Side-chain swaps in a minibinder against a Bacillota AHH domain-containing protein

A binder for this site has to meet nonpolar side chains, amides and carboxylates crowded along one short helix and the loop after it. Covering such a surface displaces water from groups that are costly to leave unpaired. The target is an AHH domain-containing protein from Bacillota, possibly one domain of it, and the binder is an 85-residue minibinder.

Target sequence: MRNFQDAHPTKPVQIHHFASNKSKVYTPQFELILQNYEDLDLDGEWNKEPLHHQGRHPNDYHDFVLQQMKDINLIAQGNSEIFKKEFESRVKDVIRNKEEMLYSAYWKKLKSGS

Starting design: QEAEELRRRVIKKFLRRAVREMRKERKNISSYRAALEEYLREKGPETVYRALRSELKAIGEVAGVDLSANVSEEEFREIEEEVAQ

Folding the sequences together gives this model.
Amino acid sequence: MRNFQDAHPTKPVQIHHFASNKSKVYTPQFELILQNYEDLDLDGEWNKEPLHHQGRHPNDYHDFVLQQMKDINLIAQGNSEIFKKEFESRVKDVIRNKEEMLYSAYWKKLKSGS
Amino acid sequence: QEAEELRRRVIKKFLRRAVREMRKERKNISSYRAALEEYLREKGPETVYRALRSELKAIGEVAGVDLSANVSEEEFREIEEEVAQ
């Protein structure tokens, strides 16, 4: 007998790079910031987590991550441990608790003020 | 000179990433030089240099400087030596 919860559609669990390593526009910007952190790169565990997600993510999402990384860079000032700690709280915690931020509907609703 | 320093940082970080990748695949590689040599052998030097040049170009474009100049074998070896320390 099948479980009815298995019949509900859900997005697959896939490894998510919070700062994308597959964007022609954003990846070089992330990598430029990371030049200040000798032992950090986009393939590090600090930037990855399994999440319920699928498909492409909007520019507004990437802009959010980029702005956070710029702010974190000013705080961490080349210290990789501080960078990772701030990234966990300002990016990973936020998105893991609000996965709708990965999709354009969230940002469209936010910008409309409703 | 800021462009030259950024270029060297990008190359250094590329090499460290390649070594880390190779060591994850081959746990028996104990030295940086051995890991880099295996990486170059497995991927092919031309493929590696092409990837490095592409990354330099992309980061340079964001930074507003031209970092895409060819990487000479001499320059590559100098930076490799720095990273191996």

All structures and binding effects described here are computed predictions, not laboratory measurements.

At the start, binder helix 3 lies against target Pro28, Gln29, Glu31 and Leu32, while helix 1 runs past target Gln35 to the loop bearing Glu38 and Asp41. Each round applies swaps to the best design so far, called the baseline.

In round 1, R9T/K13F sends predicted binding sharply down. Binder Lys13 hydrogen-bonds to the backbone of target Leu34, Tyr37 and Leu40, which phenylalanine cannot do, while binder Arg9 only grazes the target. The variant has no reliable placement, so blaming the lost bonds is an inference. The baseline stands.

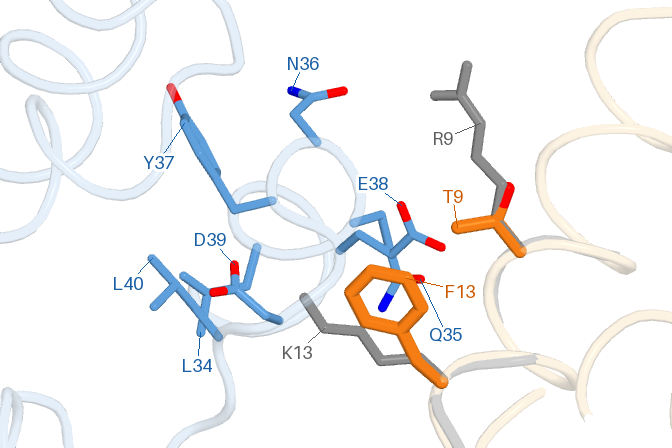
K13F/R9T overlaid on the baseline pose near target Leu34 to Leu40, with old side chains gray, new ones orange and target residues blue. Only one of the repeated predictions is pictured each time, with dashes for its possible hydrogen bonds; a bond that most other predictions lack is treated as absent in the text.

Round 2 tries E55F/I59E, which on this prediction makes binding much weaker. Binder Glu55 sits near the like charge of target Glu31, and binder Ile59 rests on Glu31 and Leu32. No convincing complex forms, plausibly because removing one carboxylate does not make up for putting another against that patch.

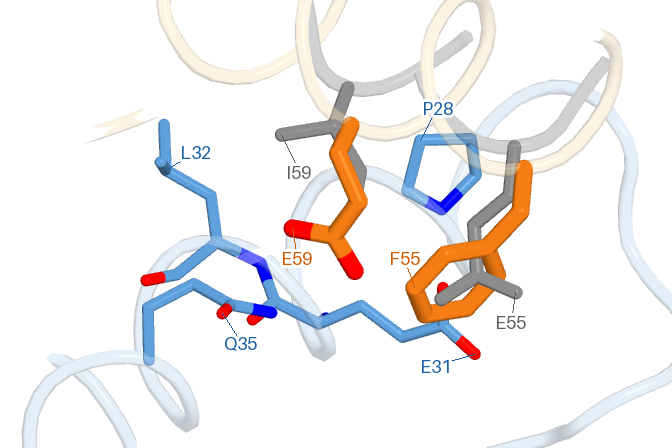
I59E/E55F overlaid on the baseline pose beside target Pro28, Glu31, Leu32 and Gln35.

In round 3, E55R/V62A raises predicted affinity. Binder Arg55 replaces the repulsion with a salt bridge to target Glu31, and the smaller Ala62 still touches target Pro28, Gln29 and Leu32. Binder Arg17 also gains a salt bridge to target Asp41, though Val10 loses its backbone hydrogen bond to target Gln35. The charge reversal is the likelier cause, but neither swap is tested alone. Both enter the baseline.

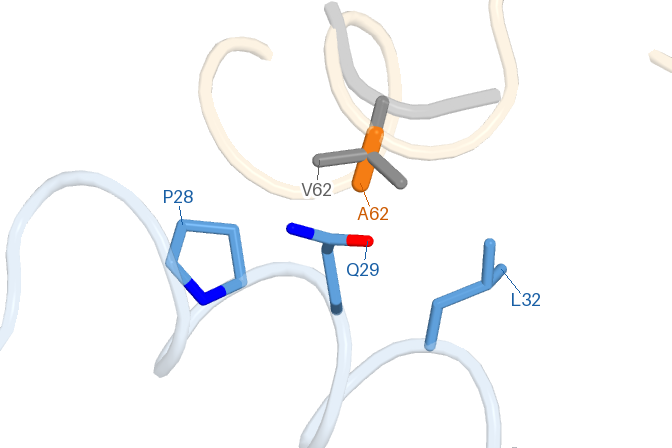
V62A beside target Pro28, Gln29 and Leu32.

Round 4 evaluates R9V/I59Y, and the result is modelled as a far looser binder than the baseline. Binder Arg9 has been leaning on target Gln35, and Ile59 on target Glu31 and Leu32. Valine may be too short and tyrosine too bulky for those spaces, but the variant's position is too uncertain to tell.

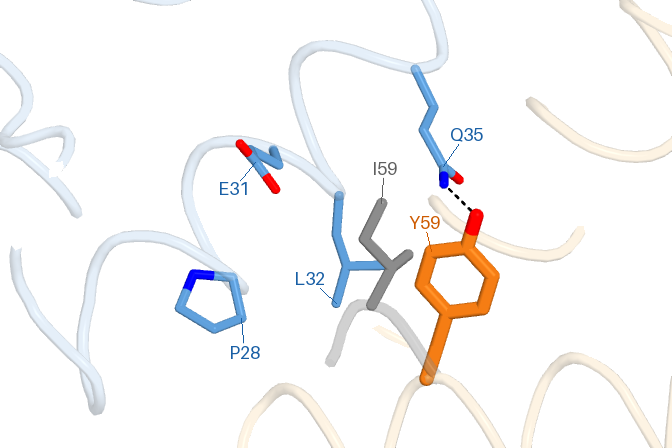
I59Y beside target Pro28, Glu31, Leu32 and Gln35.

Of the baseline and round 5's L6E/R17E/R55K/A58K, the baseline is by far the better predicted binder. Binder Arg17 pairs with target Asp41 and Asp43, which would probably repel a glutamate. Charges also replace binder Leu6, against target Leu32, and Ala58, against target Pro28. No dependable pose emerges.

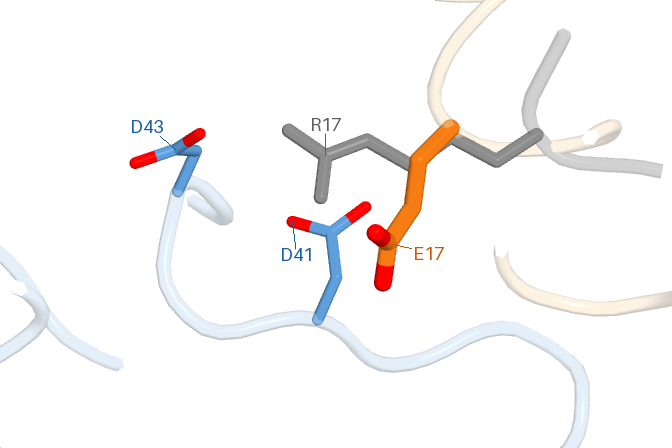
R17E beside target Asp41 and Asp43.

Edited by K13R/R16K in round 6, the binder is expected to bind much less strongly. Binder Arg13 keeps the lysine's backbone hydrogen bonds and adds others to target Glu38 and Gln35, while Lys16 preserves the salt bridge to target Glu38. However, the pose shifts, and binder Arg17 loses its bridges to target Asp41 and Asp43. The local gains apparently come at the expense of the wider fit.

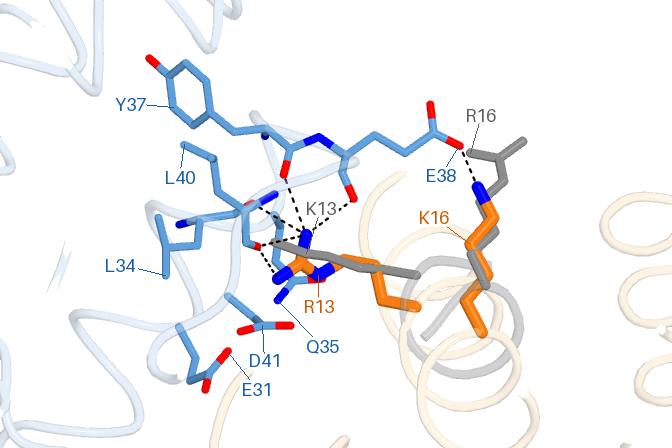
K13R/R16K among target Leu34, Gln35, Tyr37, Glu38 and Leu40.

With L6Q/R9Y/K13I/R55V in round 7, computed binding falls steeply. The swaps remove binder Lys13's hydrogen-bonding amine and Arg55's charge beside target Glu31, and make the side chain facing target Leu32 polar. Without a trustworthy complex, their separate effects remain unknown.

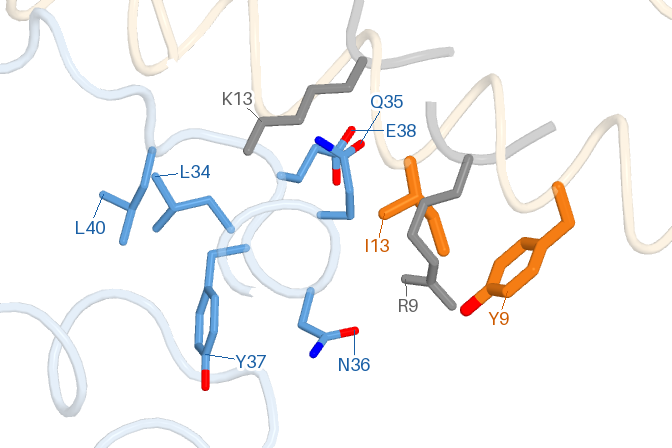
K13I/R9Y overlaid on the baseline pose near target Leu34, Gln35, Asn36 and Glu38.

For round 8, the prediction is that L6Y/R17A/R20K/R55Q makes binding far weaker. Neutral residues at binder positions 17 and 55 cannot keep the salt bridges to target Asp41, Asp43 and Glu31. That probably matters more than changing binder Arg20, which hardly reaches the target here, although the variant cannot be placed with confidence.

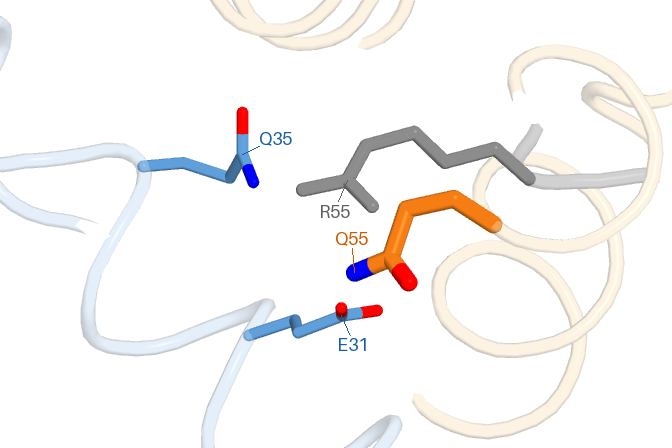
R55Q overlaid on the baseline pose beside target Glu31 and Gln35.

In round 9, Y32R/T47R leaves predicted affinity about unchanged. Binder positions 32, on helix 2, and 47, on helix 3, make no lasting contact with the target before or after. Positive charge away from the interface seems to add little, and the baseline is kept.

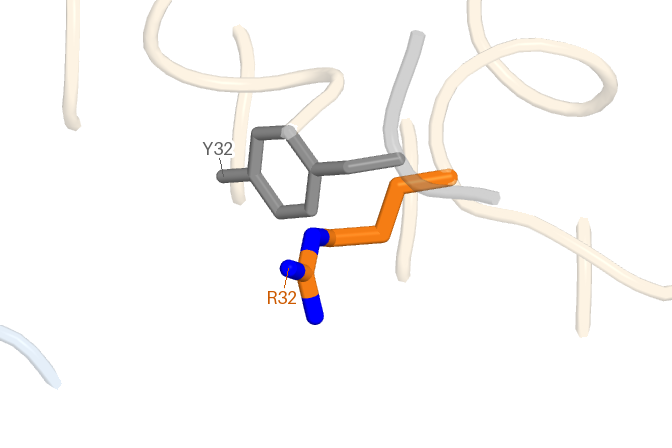
Y32R on the binder, with no target residue near enough to draw.

Round 10 evaluates R16H/R17K, giving a binder modelled as about as tight as the baseline. Binder Lys17 retains the bridges to target Asp41 and Asp43, whereas His16 gives up the one to target Glu38 and only brushes it. This suggests that a salt bridge from position 16 is dispensable. Neither swap is carried forward.

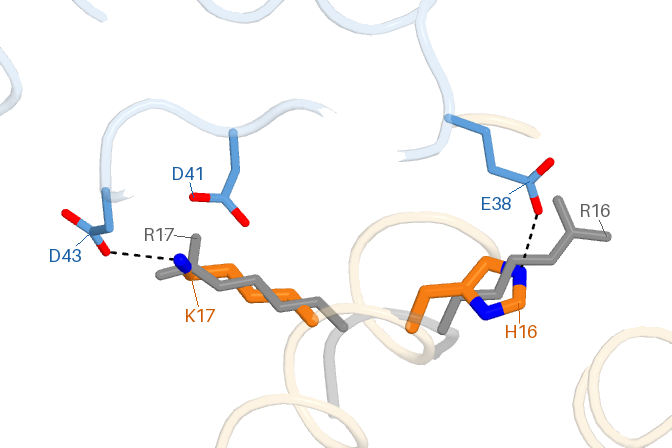
R17K/R16H beside target Glu38, Asp41 and Asp43.

Between the baseline and K13I/R16L in round 11, the much better predicted binder is the variant. Binder Ile13 forfeits the backbone hydrogen bonds but still lies against target Gln35 and Glu38, and Leu16 rests on Glu38 in place of a salt bridge. Neighbours take over the polar work. Binder Lys12 now pairs with target Glu38, and binder Arg17 trades its aspartate bridges for one to target Glu31 and a hydrogen bond to the Leu40 backbone.

The aliphatic pair may allow this rearrangement while covering the methylene groups of polar target side chains. K13I also appeared in round 7, so its company evidently matters. Both swaps join the baseline.

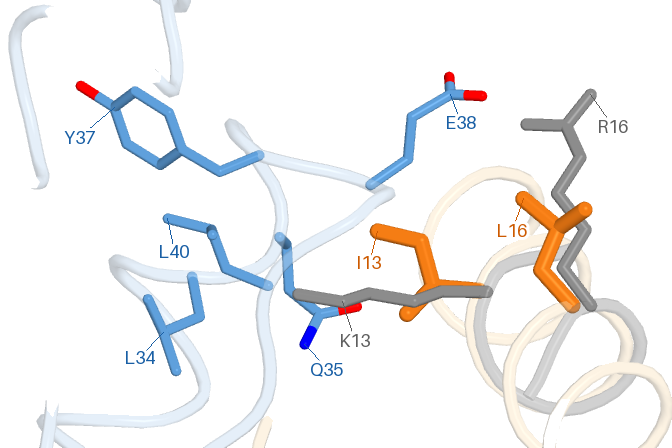
K13I/R16L beside target Leu34, Gln35, Tyr37, Glu38 and Leu40.

Given K24R/K27P/T47R/A58M in round 12, the binder is expected to bind more strongly. Of these positions only 58 steadily touches the target, where methionine keeps alanine's contact with target Pro28 and extends to Glu31. Binder Ala62 meanwhile loses touch with target Gln29. The longer reach is a reasonable explanation, though the remote swaps could affect the fold. All four are carried forward.

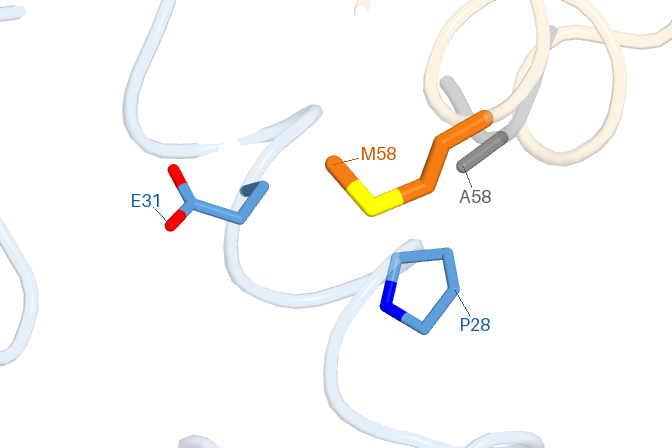
A58M beside target Pro28 and Glu31.

When K12H/I13R is made in round 13, predicted binding drops a long way. Binder His12 loses the salt bridge to target Glu38. Binder Arg13 takes the target Leu40 backbone from Arg17, which leaves target Glu31 and pairs with Asp41 again. The arginines appear to compete for one spot, undoing much of the arrangement from round 11.

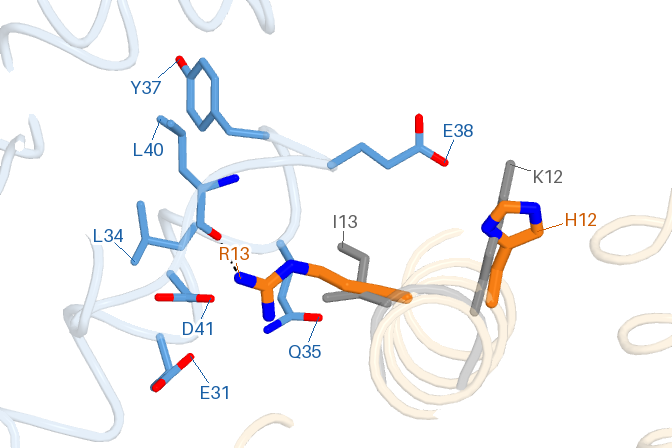
I13R/K12H among target Glu31, Gln35, Glu38, Leu40 and Asp41.

As modelled in round 14, L6Q/R17Y would make binding much weaker. Tyrosine cannot reproduce binder Arg17's salt bridge to target Glu31, and glutamine is presumably a poorer partner than binder Leu6 for target Leu32. The variant settles into no clear pose.

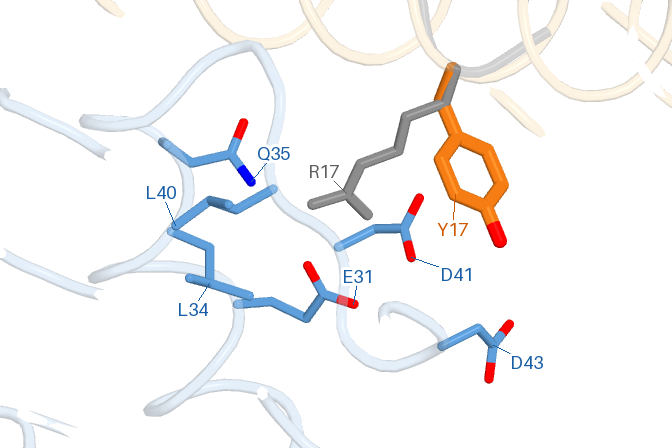
R17Y overlaid on the baseline pose near target Glu31, Leu40 and Asp41.

In round 15, L16R/M58A greatly lowers computed affinity. Both swaps restore starting residues. Binder Arg16 regains its bridge to target Glu38, but Ala58 no longer reaches target Glu31, and binder Arg20 loses its hold on the target's Glu38 backbone and Asp39. The recovered ion pair seems not to repay these losses.

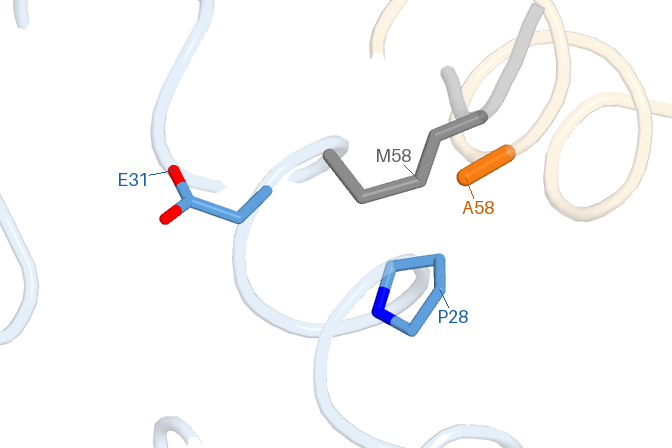
M58A beside target Pro28 and Glu31.

Round 16 evaluates L16N/A62N, and the predicted binder is far looser than the baseline. Amides replace binder Leu16, on target Glu38, and Ala62, on target Pro28 and Leu32. Burying asparagine against nonpolar groups is probably costly, but there is no credible complex to confirm it.

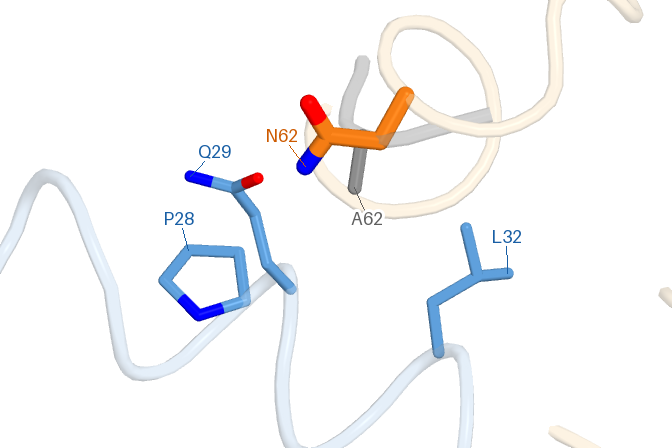
A62N beside target Pro28, Gln29 and Leu32.

Set against L6H/I13N in round 17, the baseline is much the better binder in the model. Binder Leu6 and Ile13 flank target Gln35 and also touch Leu32 and Glu38, respectively. Their polar replacements yield no well-defined pose, consistent with a need for nonpolar cover in this arrangement.

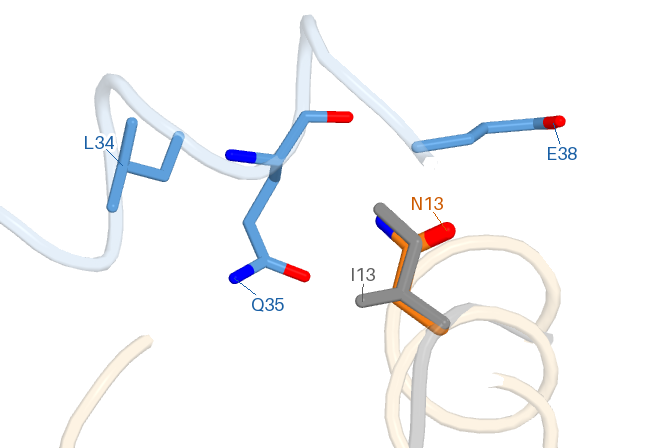
I13N overlaid on the baseline pose beside target Leu34, Gln35 and Glu38.

Carrying I13R/R20K/R55E/I59L in round 18, the binder is expected to bind far less strongly. Binder Arg13 bridges to target Glu31 and bonds to the target backbone, and Leu59 keeps isoleucine's contacts. However, binder Glu55 cannot pair with Glu31, and Lys20 lacks the arginine's bond to the target Glu38 backbone. Binder Arg17 and Ala62 also part from target Leu40 and Leu32. Again, a well-connected Arg13 comes with losses elsewhere.

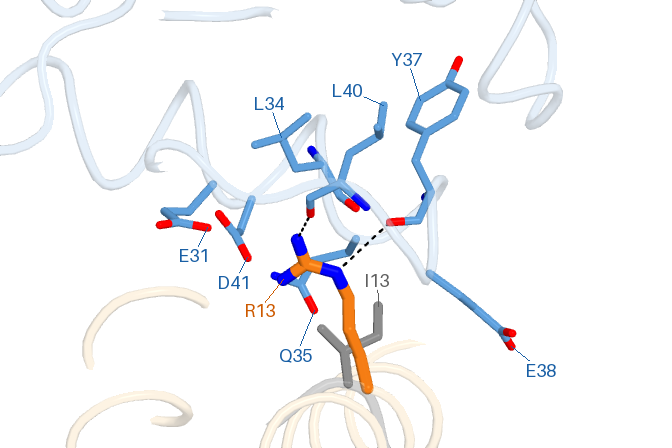
I13R among target Glu31, Leu34, Gln35, Tyr37 and Leu40.

With L16R/P27K/V48A/R55E in round 19, predicted binding goes down sharply. Binder Glu55 returns a like charge to the vicinity of target Glu31, and the leucine resting on target Glu38 is gone. Binder positions 27 and 48 have no stable target contact in the baseline, though they may support the fold. The pose is too uncertain to separate these causes.

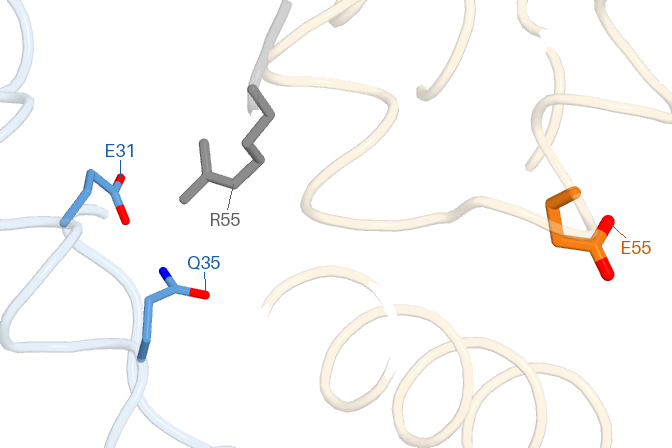
R55E overlaid on the baseline pose beside target Glu31 and Gln35.

The best design is the one from round 12, which carries K13I/R16L/K24R/K27P/T47R/E55R/A58M/V62A. It is predicted to bind far better than the start, with a confidently modelled interface.

Final design: QEAEELRRRVIKIFLLRAVREMRRERPNISSYRAALEEYLREKGPERVYRALRSRLKMIGEAAGVDLSANVSEEEFREIEEEVAQ

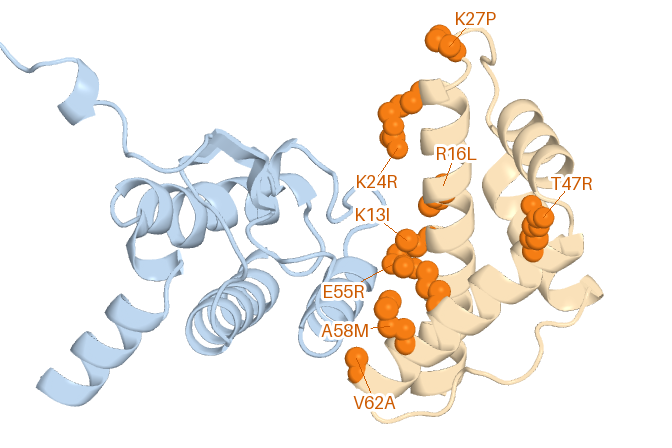
The final complex, with the target pale blue, the binder pale orange and side chains that differ from the start as orange spheres.

The predictions favor nonpolar cover for the target helix. Binder Leu6, Met58, Ile59, Ala62 and Ala63 share the patch formed by target Pro28, Glu31 and Leu32. Binder Val10, Ile13 and Leu16 extend that cover across target Gln35 and Glu38, so even polar target residues can be well served by aliphatic partners.

Around this core, they favor positive side chains with specific partners: binder Arg55 and Arg17 for target Glu31, and binder Lys12 for target Glu38. Binder Arg17 and Arg20 also hydrogen-bond to the backbone of the target loop.

They disfavor acids at binder positions 17, 55 and 59, polar residues at 6 and 62, tyrosine at 59, and arginine at 13, which costs Arg17 a contact each time it appears. Because every swap was made alongside others, these preferences are inferences from combinations. Across them, an added hydrogen bond or salt bridge is a poor guide to predicted binding unless the neighbouring contacts are weighed too.